# Interface edits in a nanobody designed against an Asgard exosome protein

The starting design is a 120-residue nanobody (VHH) modelled against an exosome protein from the Asgard group. The target sequence may represent a single domain of that protein.

Target: MPFIRKIEARAYAYTTEVPERVQSALLQLFPEDVYEELELEVEETESHLGLTIVVFEVALENKKACSKTIDYLLSRLSEGDRYYLRSTLERRIDERCRIYFRFDKQAAYLESIEVAQGPDLINFQLHLIEYPRCEQEDAVAFLTERIDALEAAEDVD

Starting design: QVQLQESGGGLVQPGGSLRLSCAASGLALGPNIMSWYRQAPGKERELVATTLNIGGIIQYADSVKGRFTISRDNAKNTVSLQMNSLKPEDTAVYYCNLIQRVDFDEYEYWGQGTQVTVSS

Computed backbone of the complex, before any changes:
């Protein structure tokens, strides 16, 4: 069975935004009990006249914390968003068994986790690994089984 | 994949007007920046105006404020530059530029340029 080797997430604060609010939105994607494991990087870029962009990046490499984080995210998503992710999984997985999600940045700031419908988004990546090799179908099965298990548990209660 | 199509350059008298247009196709979901740059003979390429597809953010170089207006149609991914009160020093090749962020990568694209000549 594959496991999550690494999680990376990235959000941008544009000139009109308060950077701390964007950082808060990014951190909303992680359960508080993994915060001590997060590696946060903040970089200011000056790619345009008068248009400063602050890039927030977090990385998480602890196997247990990564597992907690994906379960937390899936539990916070609506049934509709989980269905949407399940139906689009094959398009979200690259040749290296990395799974890409995009979450709504403004929703995250308001403490809601929603799949992005517009360009103002947070990028989120799972890097799966399986010995001797991780195939796309293994990544699909990995996520599908977790979603199914979550929804089965919710139906009992 | 991404394609930029520019139009609208030409020859105009001082005090005249021109409207440049740049249409982008093949874009992914996410933030992108569309800009106009210009390069006069013997000078470095300089940013003229820039806009982001989020929040209505627009910036201008000081030399064109009040005379040039950038506008953007996000549904069509088209940016226009209305250039009024043109001066001989506005003579340059004008370039459309796109910076698009896709997942954890950033890509930059340039148009081929369109000549604007302001001459009496």

Numbering runs sequentially along each chain, without an antibody scheme. Residues belong to the binder unless labelled as the target's.

CDR3 lies against the target's strands, where F104 packs and D103 forms a salt bridge with target R102. CDR2 meets target Y14 and the loop around target P119, with L29 of CDR1 alongside. I33, I99 and framework L47 gather at another loop, around target H48.

Each step is compared with the parent sequence, the best design up to that point. All structures and binding effects, however plausible, are computed rather than measured.

## CDR2 and its neighbours

Step 1 combines N53M and Q59L in CDR2. N53 rests against target P119, while Q59 only grazes target L49 and L51. If these edits go ahead, the parent sequence is predicted to remain by far the better binder. The variant cannot be placed reliably on the target, and the effects of the two edits cannot be separated from this step alone.

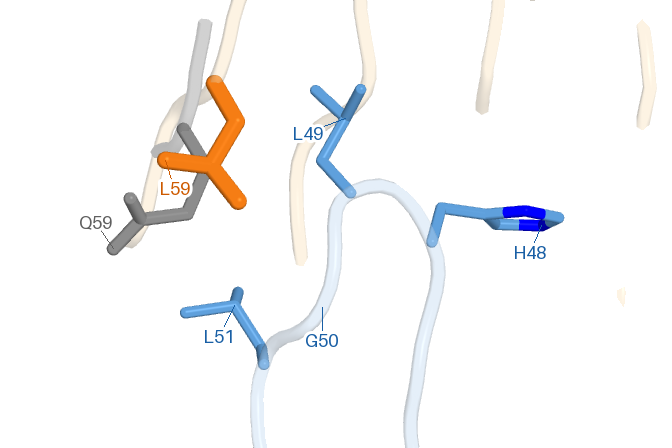
Q59L beside target H48, L49, G50 and L51, with the old side chain in gray, the new one in orange and target residues in blue. Here and below, any dashes link polar atoms that lie close in one sampled model; some don't hold up in repeat predictions, and the text doesn't count them.

Step 2 makes I54V, shortening a CDR2 side chain that lies against target Y14, P119 and D120. With this edit, predicted binding holds about steady. Valine keeps the same partners, suggesting that the extra carbon of isoleucine is dispensable. The parent sequence retains I54.

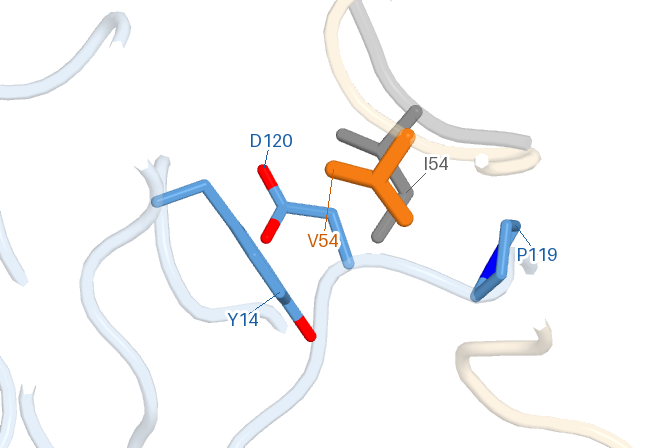
I54V with target Y14, P119 and D120.

Step 3 pairs I33V in CDR1 with L52W in CDR2, at positions that contact target H48 and Y14, respectively. The variant's predicted affinity sinks far below that of the parent sequence. No dependable binding arrangement emerges. Tryptophan may be too bulky beside target Y14, although trimming I33 could also matter.

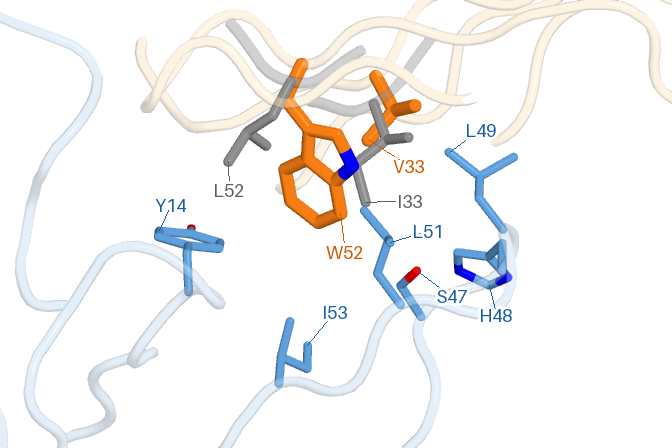
L52W and I33V among target Y14, H48, L49 and L51.

Step 4 introduces P31M and N53F. P31, in CDR1, lightly brushes target Y14 and P119, and N53 sits against the same target proline. Modelled binding after these edits deteriorates sharply, and the position of the binder becomes uncertain. Losing proline's backbone constraint or crowding the interface with an aromatic ring could each be responsible.

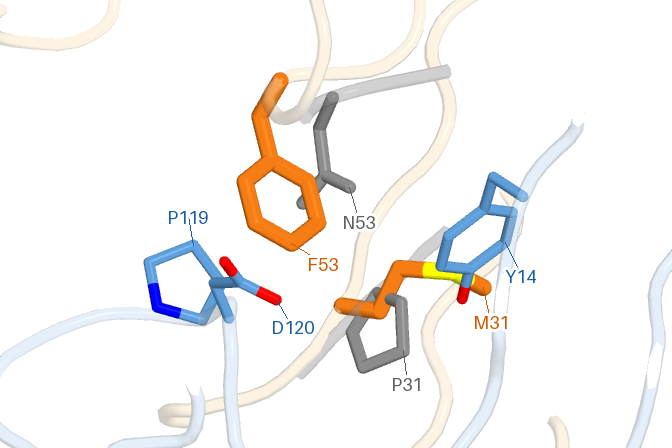
P31M and N53F near target Y14, P119 and D120.

Step 5 makes T50I and N53Y in CDR2. T50 has only marginal contact with target H48 and L49, whereas N53 meets target P119. This form is expected to grip the target far less tightly, and it yields no trustworthy complex. Replacement of N53 by a larger residue is shared with steps 1 and 4, hinting at limited room there, though each case includes a second edit.

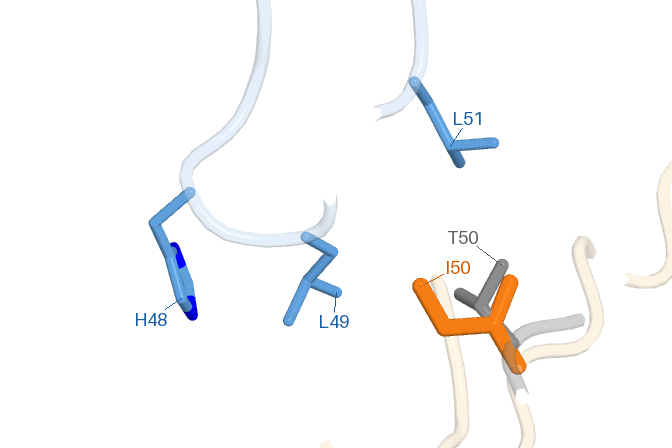
T50I beside target H48, L49 and L51.

Step 6 makes I54A, leaving just a methyl group where isoleucine contacts target Y14, P119 and D120. If this edit is made, the parent sequence is predicted to be much the stronger binder. The variant has no well-defined placement. Since valine is tolerated, alanine probably removes too much nonpolar surface from between the target's tyrosine and proline rings.

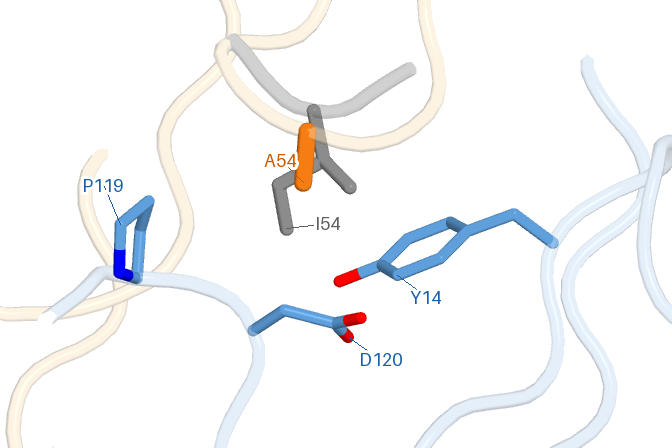
I54A with target Y14, P119 and D120.

## The CDR2 and CDR3 contact patches

Step 7 combines I54E, R101K and F104Y. I54 occupies the patch at target Y14, P119 and D120. In CDR3, R101 leans on target Y12, and F104 covers target E8, A9, R10, N123, F124 and Q125. With these edits, predicted binding weakens greatly, and new contacts cannot be assigned. Glutamate might be repelled by target D120, but either CDR3 edit could contribute.

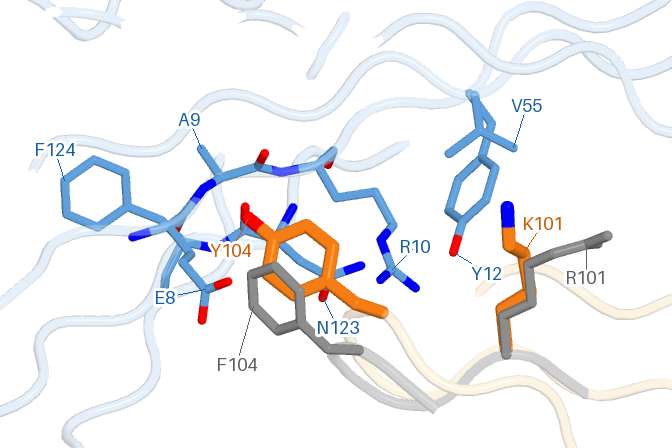
F104Y and R101K, overlaid on the parent's pose, near target E8, R10, Y12 and N123.

Step 8 tests Q59L alone, where glutamine skims target L49 and L51. The variant's computed affinity stays roughly level with that of the parent sequence, and the edit is not kept. L59 settles against both target leucines, but this added nonpolar contact brings no evident gain. Its neutrality points to N53M as the likely cause of the loss in step 1.

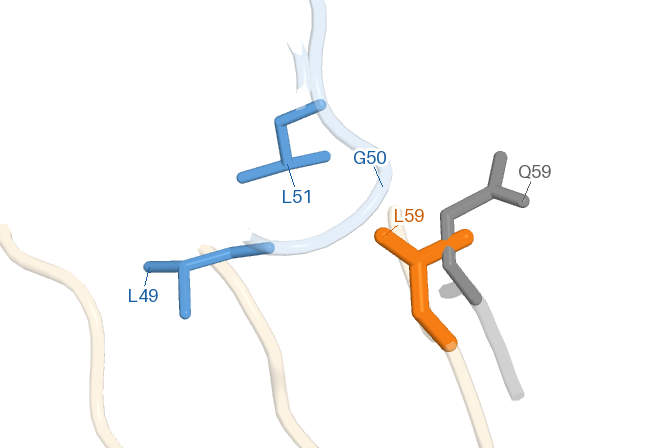
Q59L beside target L49, G50 and L51.

Step 9 makes I54M, replacing the branched side chain at target Y14, P119 and D120 with a longer, flexible one. Modelled binding deteriorates, though less severely than with alanine. The bound arrangement is again uncertain. Nonpolar character alone seems insufficient, and the site may prefer the compact, beta-branched shape of isoleucine and valine.

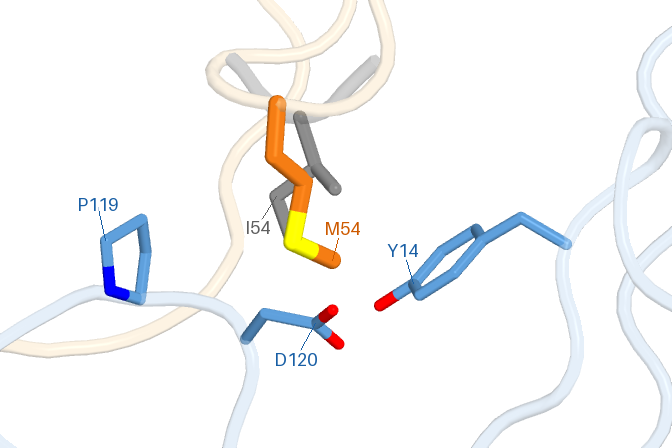
I54M with target Y14, P119 and D120.

Step 10 introduces L29M, I99Y and F104M. L29 contacts target G118 and L121, I99 of CDR3 meets target H48, and F104 spans the strands around target A9 and N123. This form is predicted to hold the target much less tightly. It has no reliable placement. Losing a flat ring against the strands is a plausible cause, but it cannot be distinguished from the other edits.

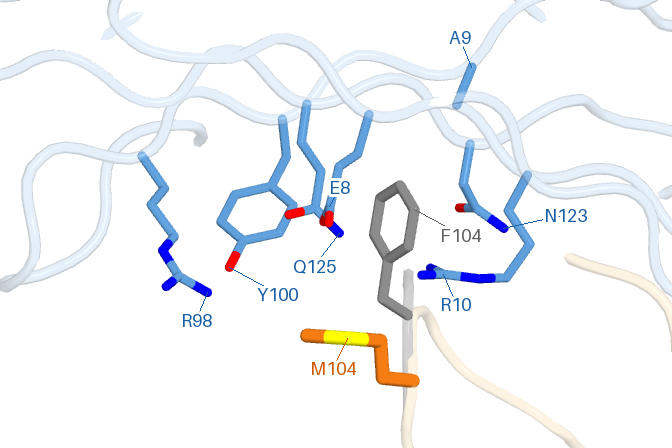
F104M near target E8, A9, R10, N123 and Q125.

Step 11 pairs T50W with R101F. T50 sits at the edge of contact with target H48 and L49, and R101 lies against target Y12. If both edits go ahead, the parent sequence is predicted to be outperformed, so this variant replaces it. W50 packs against target L49 and L51, while F101 makes no persistent contact. I33 gains target L49, and L47 loses target H48. The new tryptophan packing and the removal of a positive charge are both possible explanations.

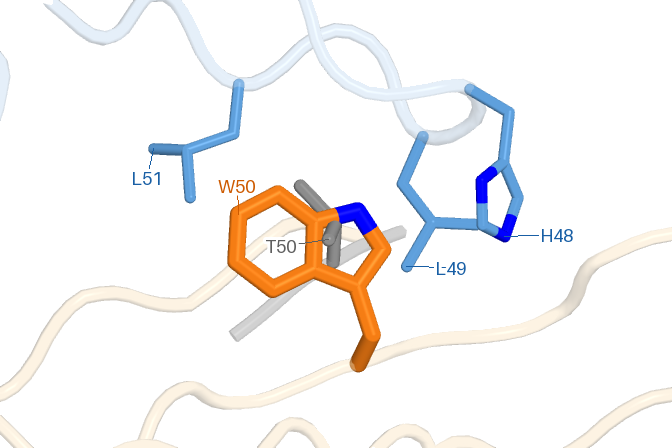
T50W beside target H48, L49 and L51.

## CDR1 and the target loops

Step 12 makes L29D in CDR1, where leucine now touches target A116, G118 and L121. With this edit, predicted binding weakens. D29 finds no lasting partner, although Y37 picks up target L49 and F101 picks up target Y12. A short, charged side chain probably cannot replace leucine on this largely nonpolar surface.

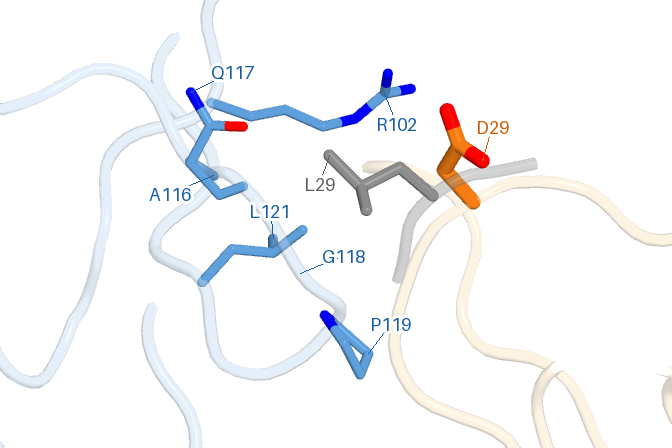
L29D near target R102, A116, G118 and L121.

Step 13 makes W50T, restoring threonine where tryptophan lies against target L49 and L51. The variant's predicted affinity rises above that of the parent sequence, and it is carried forward. T50 contacts target H48, L49 and L51. P31 gains target Y12 and Y14, I33 trades target L49 for target L51, and L29 loses target A116. The smaller residue may let the loops seat more closely. Only R101F now differs from the start, so that edit accounts for the net predicted gain.

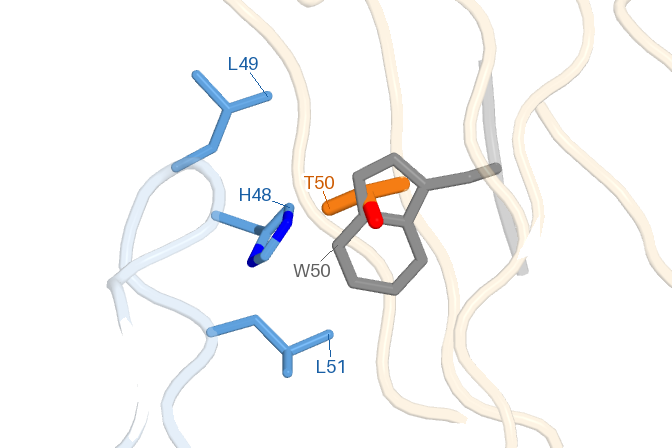
W50T beside target H48, L49 and L51.

Step 14 combines G30I, T50V and F104Q. G30 of CDR1 just reaches target P119 and L121, T50 contacts target H48, L49 and L51, and F104 covers its strand patch. Modelled binding after these edits falls steeply, leaving no credible complex. Glycine's flexibility, threonine's hydroxyl and phenylalanine's ring are lost together, so the cause is unresolved.

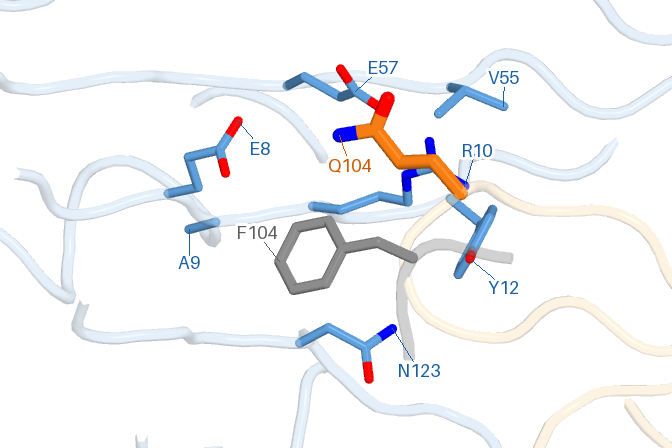
F104Q, overlaid on the parent's pose, near target E8, A9, R10 and N123.

Step 15 introduces P31S and L52R. Both original residues rest on target Y14, and P31 also meets target Y12. This form is expected to grip the target far more loosely. Its contacts cannot be determined. Serine may relax CDR1, while arginine brings length and charge to a site that appears suited to leucine.

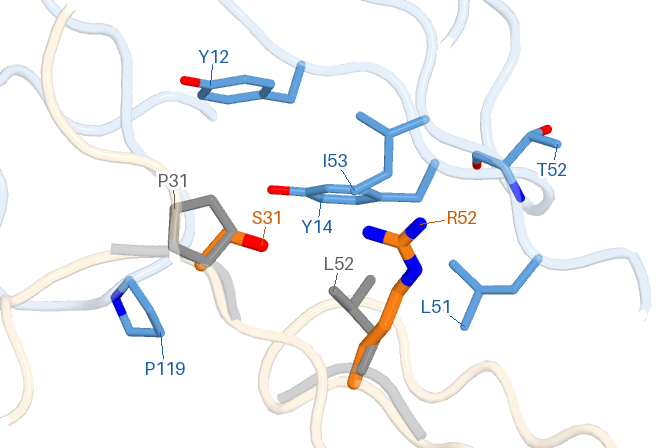
L52R and P31S, overlaid on the parent's pose, near target Y12, Y14, L51 and P119.

Step 16 applies L29D to the current parent sequence, in which L29 contacts target G118 and L121. If the edit goes ahead, the parent is predicted to remain the better binder. D29 only grazes target R102. Q59 gains target L51, but P31 loses target Y12 and Y14, and L47 loses target H48. As in step 12, leucine seems to supply packing that aspartate cannot, despite the nearby positive charge.

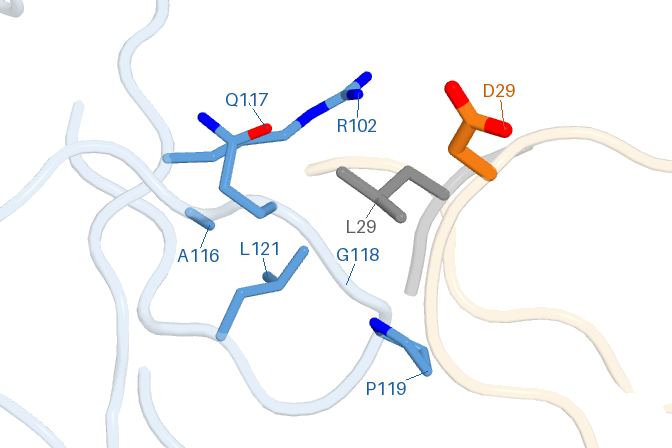
L29D near target R102, G118, P119 and L121.

## Around target Y12 and Y14

Step 17 makes I54N, placing an amide where isoleucine meets target Y14, P119 and D120. With this edit, predicted binding weakens greatly, and no convincing bound structure results. Asparagine is close to isoleucine in size but is polar and lacks beta branching, consistent with a need for both shape and nonpolar surface.

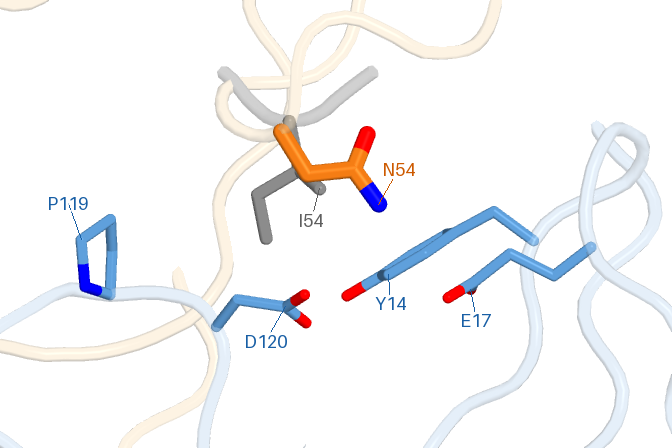
I54N with target Y14, E17, P119 and D120.

Step 18 combines I54V, Q100D and F101Y. I54 contacts target Y14, P119 and D120. In CDR3, Q100 has no stable partner, and F101 in this parent lies against target Y12, T45 and I53. The variant's computed affinity rises above that of the parent sequence, and all three edits are kept. V54 preserves its patch, D100 makes no sustained contact, and Y101 retains target Y12 and I53, while I99 loses target H48. These contacts do not explain the gain. I54V was neutral in step 2, which hints at the CDR3 edits, but neither is tested alone.

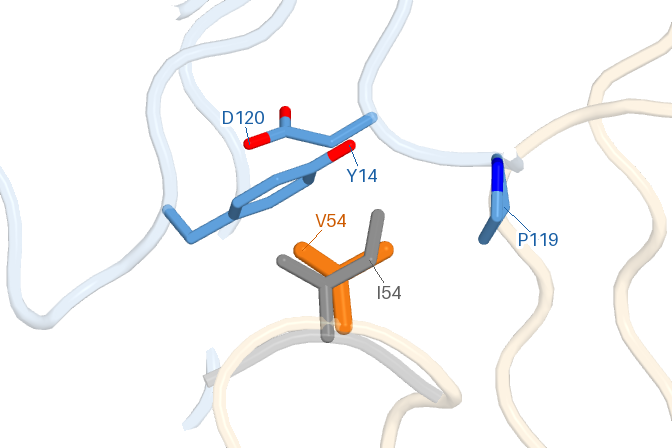
I54V with target Y14, P119 and D120.

## The assembled interface

The best design overall is that of step 18, which differs from the start by I54V, Q100D and R101Y. It is predicted to bind far better than the starting design, and its interface is modelled with confidence.

Final design: QVQLQESGGGLVQPGGSLRLSCAASGLALGPNIMSWYRQAPGKERELVATTLNVGGIIQYADSVKGRFTISRDNAKNTVSLQMNSLKPEDTAVYYCNLIDYVDFDEYEYWGQGTQVTVSS

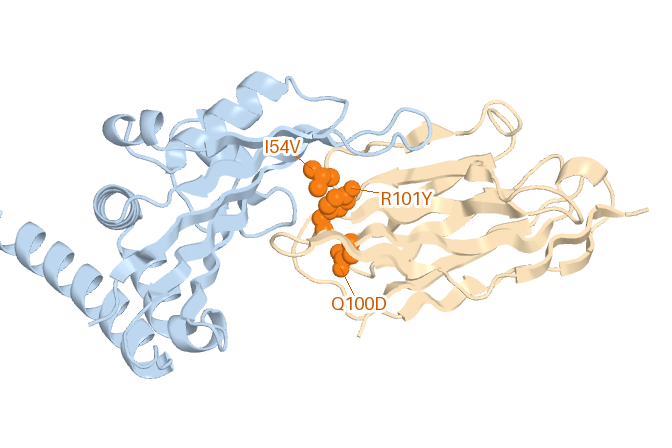
The whole final complex, with the target in pale blue, the binder in pale orange and side chains that differ from the start as orange spheres.

On the target's strands, the predictions favor aromatic packing flanked by acidic residues. F104 covers the patch around target A9 and N123 and makes a backbone hydrogen bond to target R10. At position 101, beside target Y12, phenylalanine is preferred to arginine, and tyrosine serves in the best design. D103 and E106 form salt bridges with target R102 and R10, respectively, and D103 adds backbone hydrogen bonds to target Y12 and N123, although neither position is probed by an edit.

Around target Y14 and the target loops, the predictions favor modestly sized, mostly nonpolar side chains. Position 54 does best with isoleucine or valine, position 29 with leucine over aspartate, and position 50 with threonine over tryptophan. P31, I33, L47, L52, N53, I57 and Q59 complete this surface.

The clearest edits to avoid are aspartate at 29 and alanine, asparagine or methionine at 54. Larger residues at 53 and replacements of P31, L52 or F104 also accompany large predicted losses, though only in combination with other edits. Extra nonpolar bulk against target L49 and L51 offers no predicted advantage.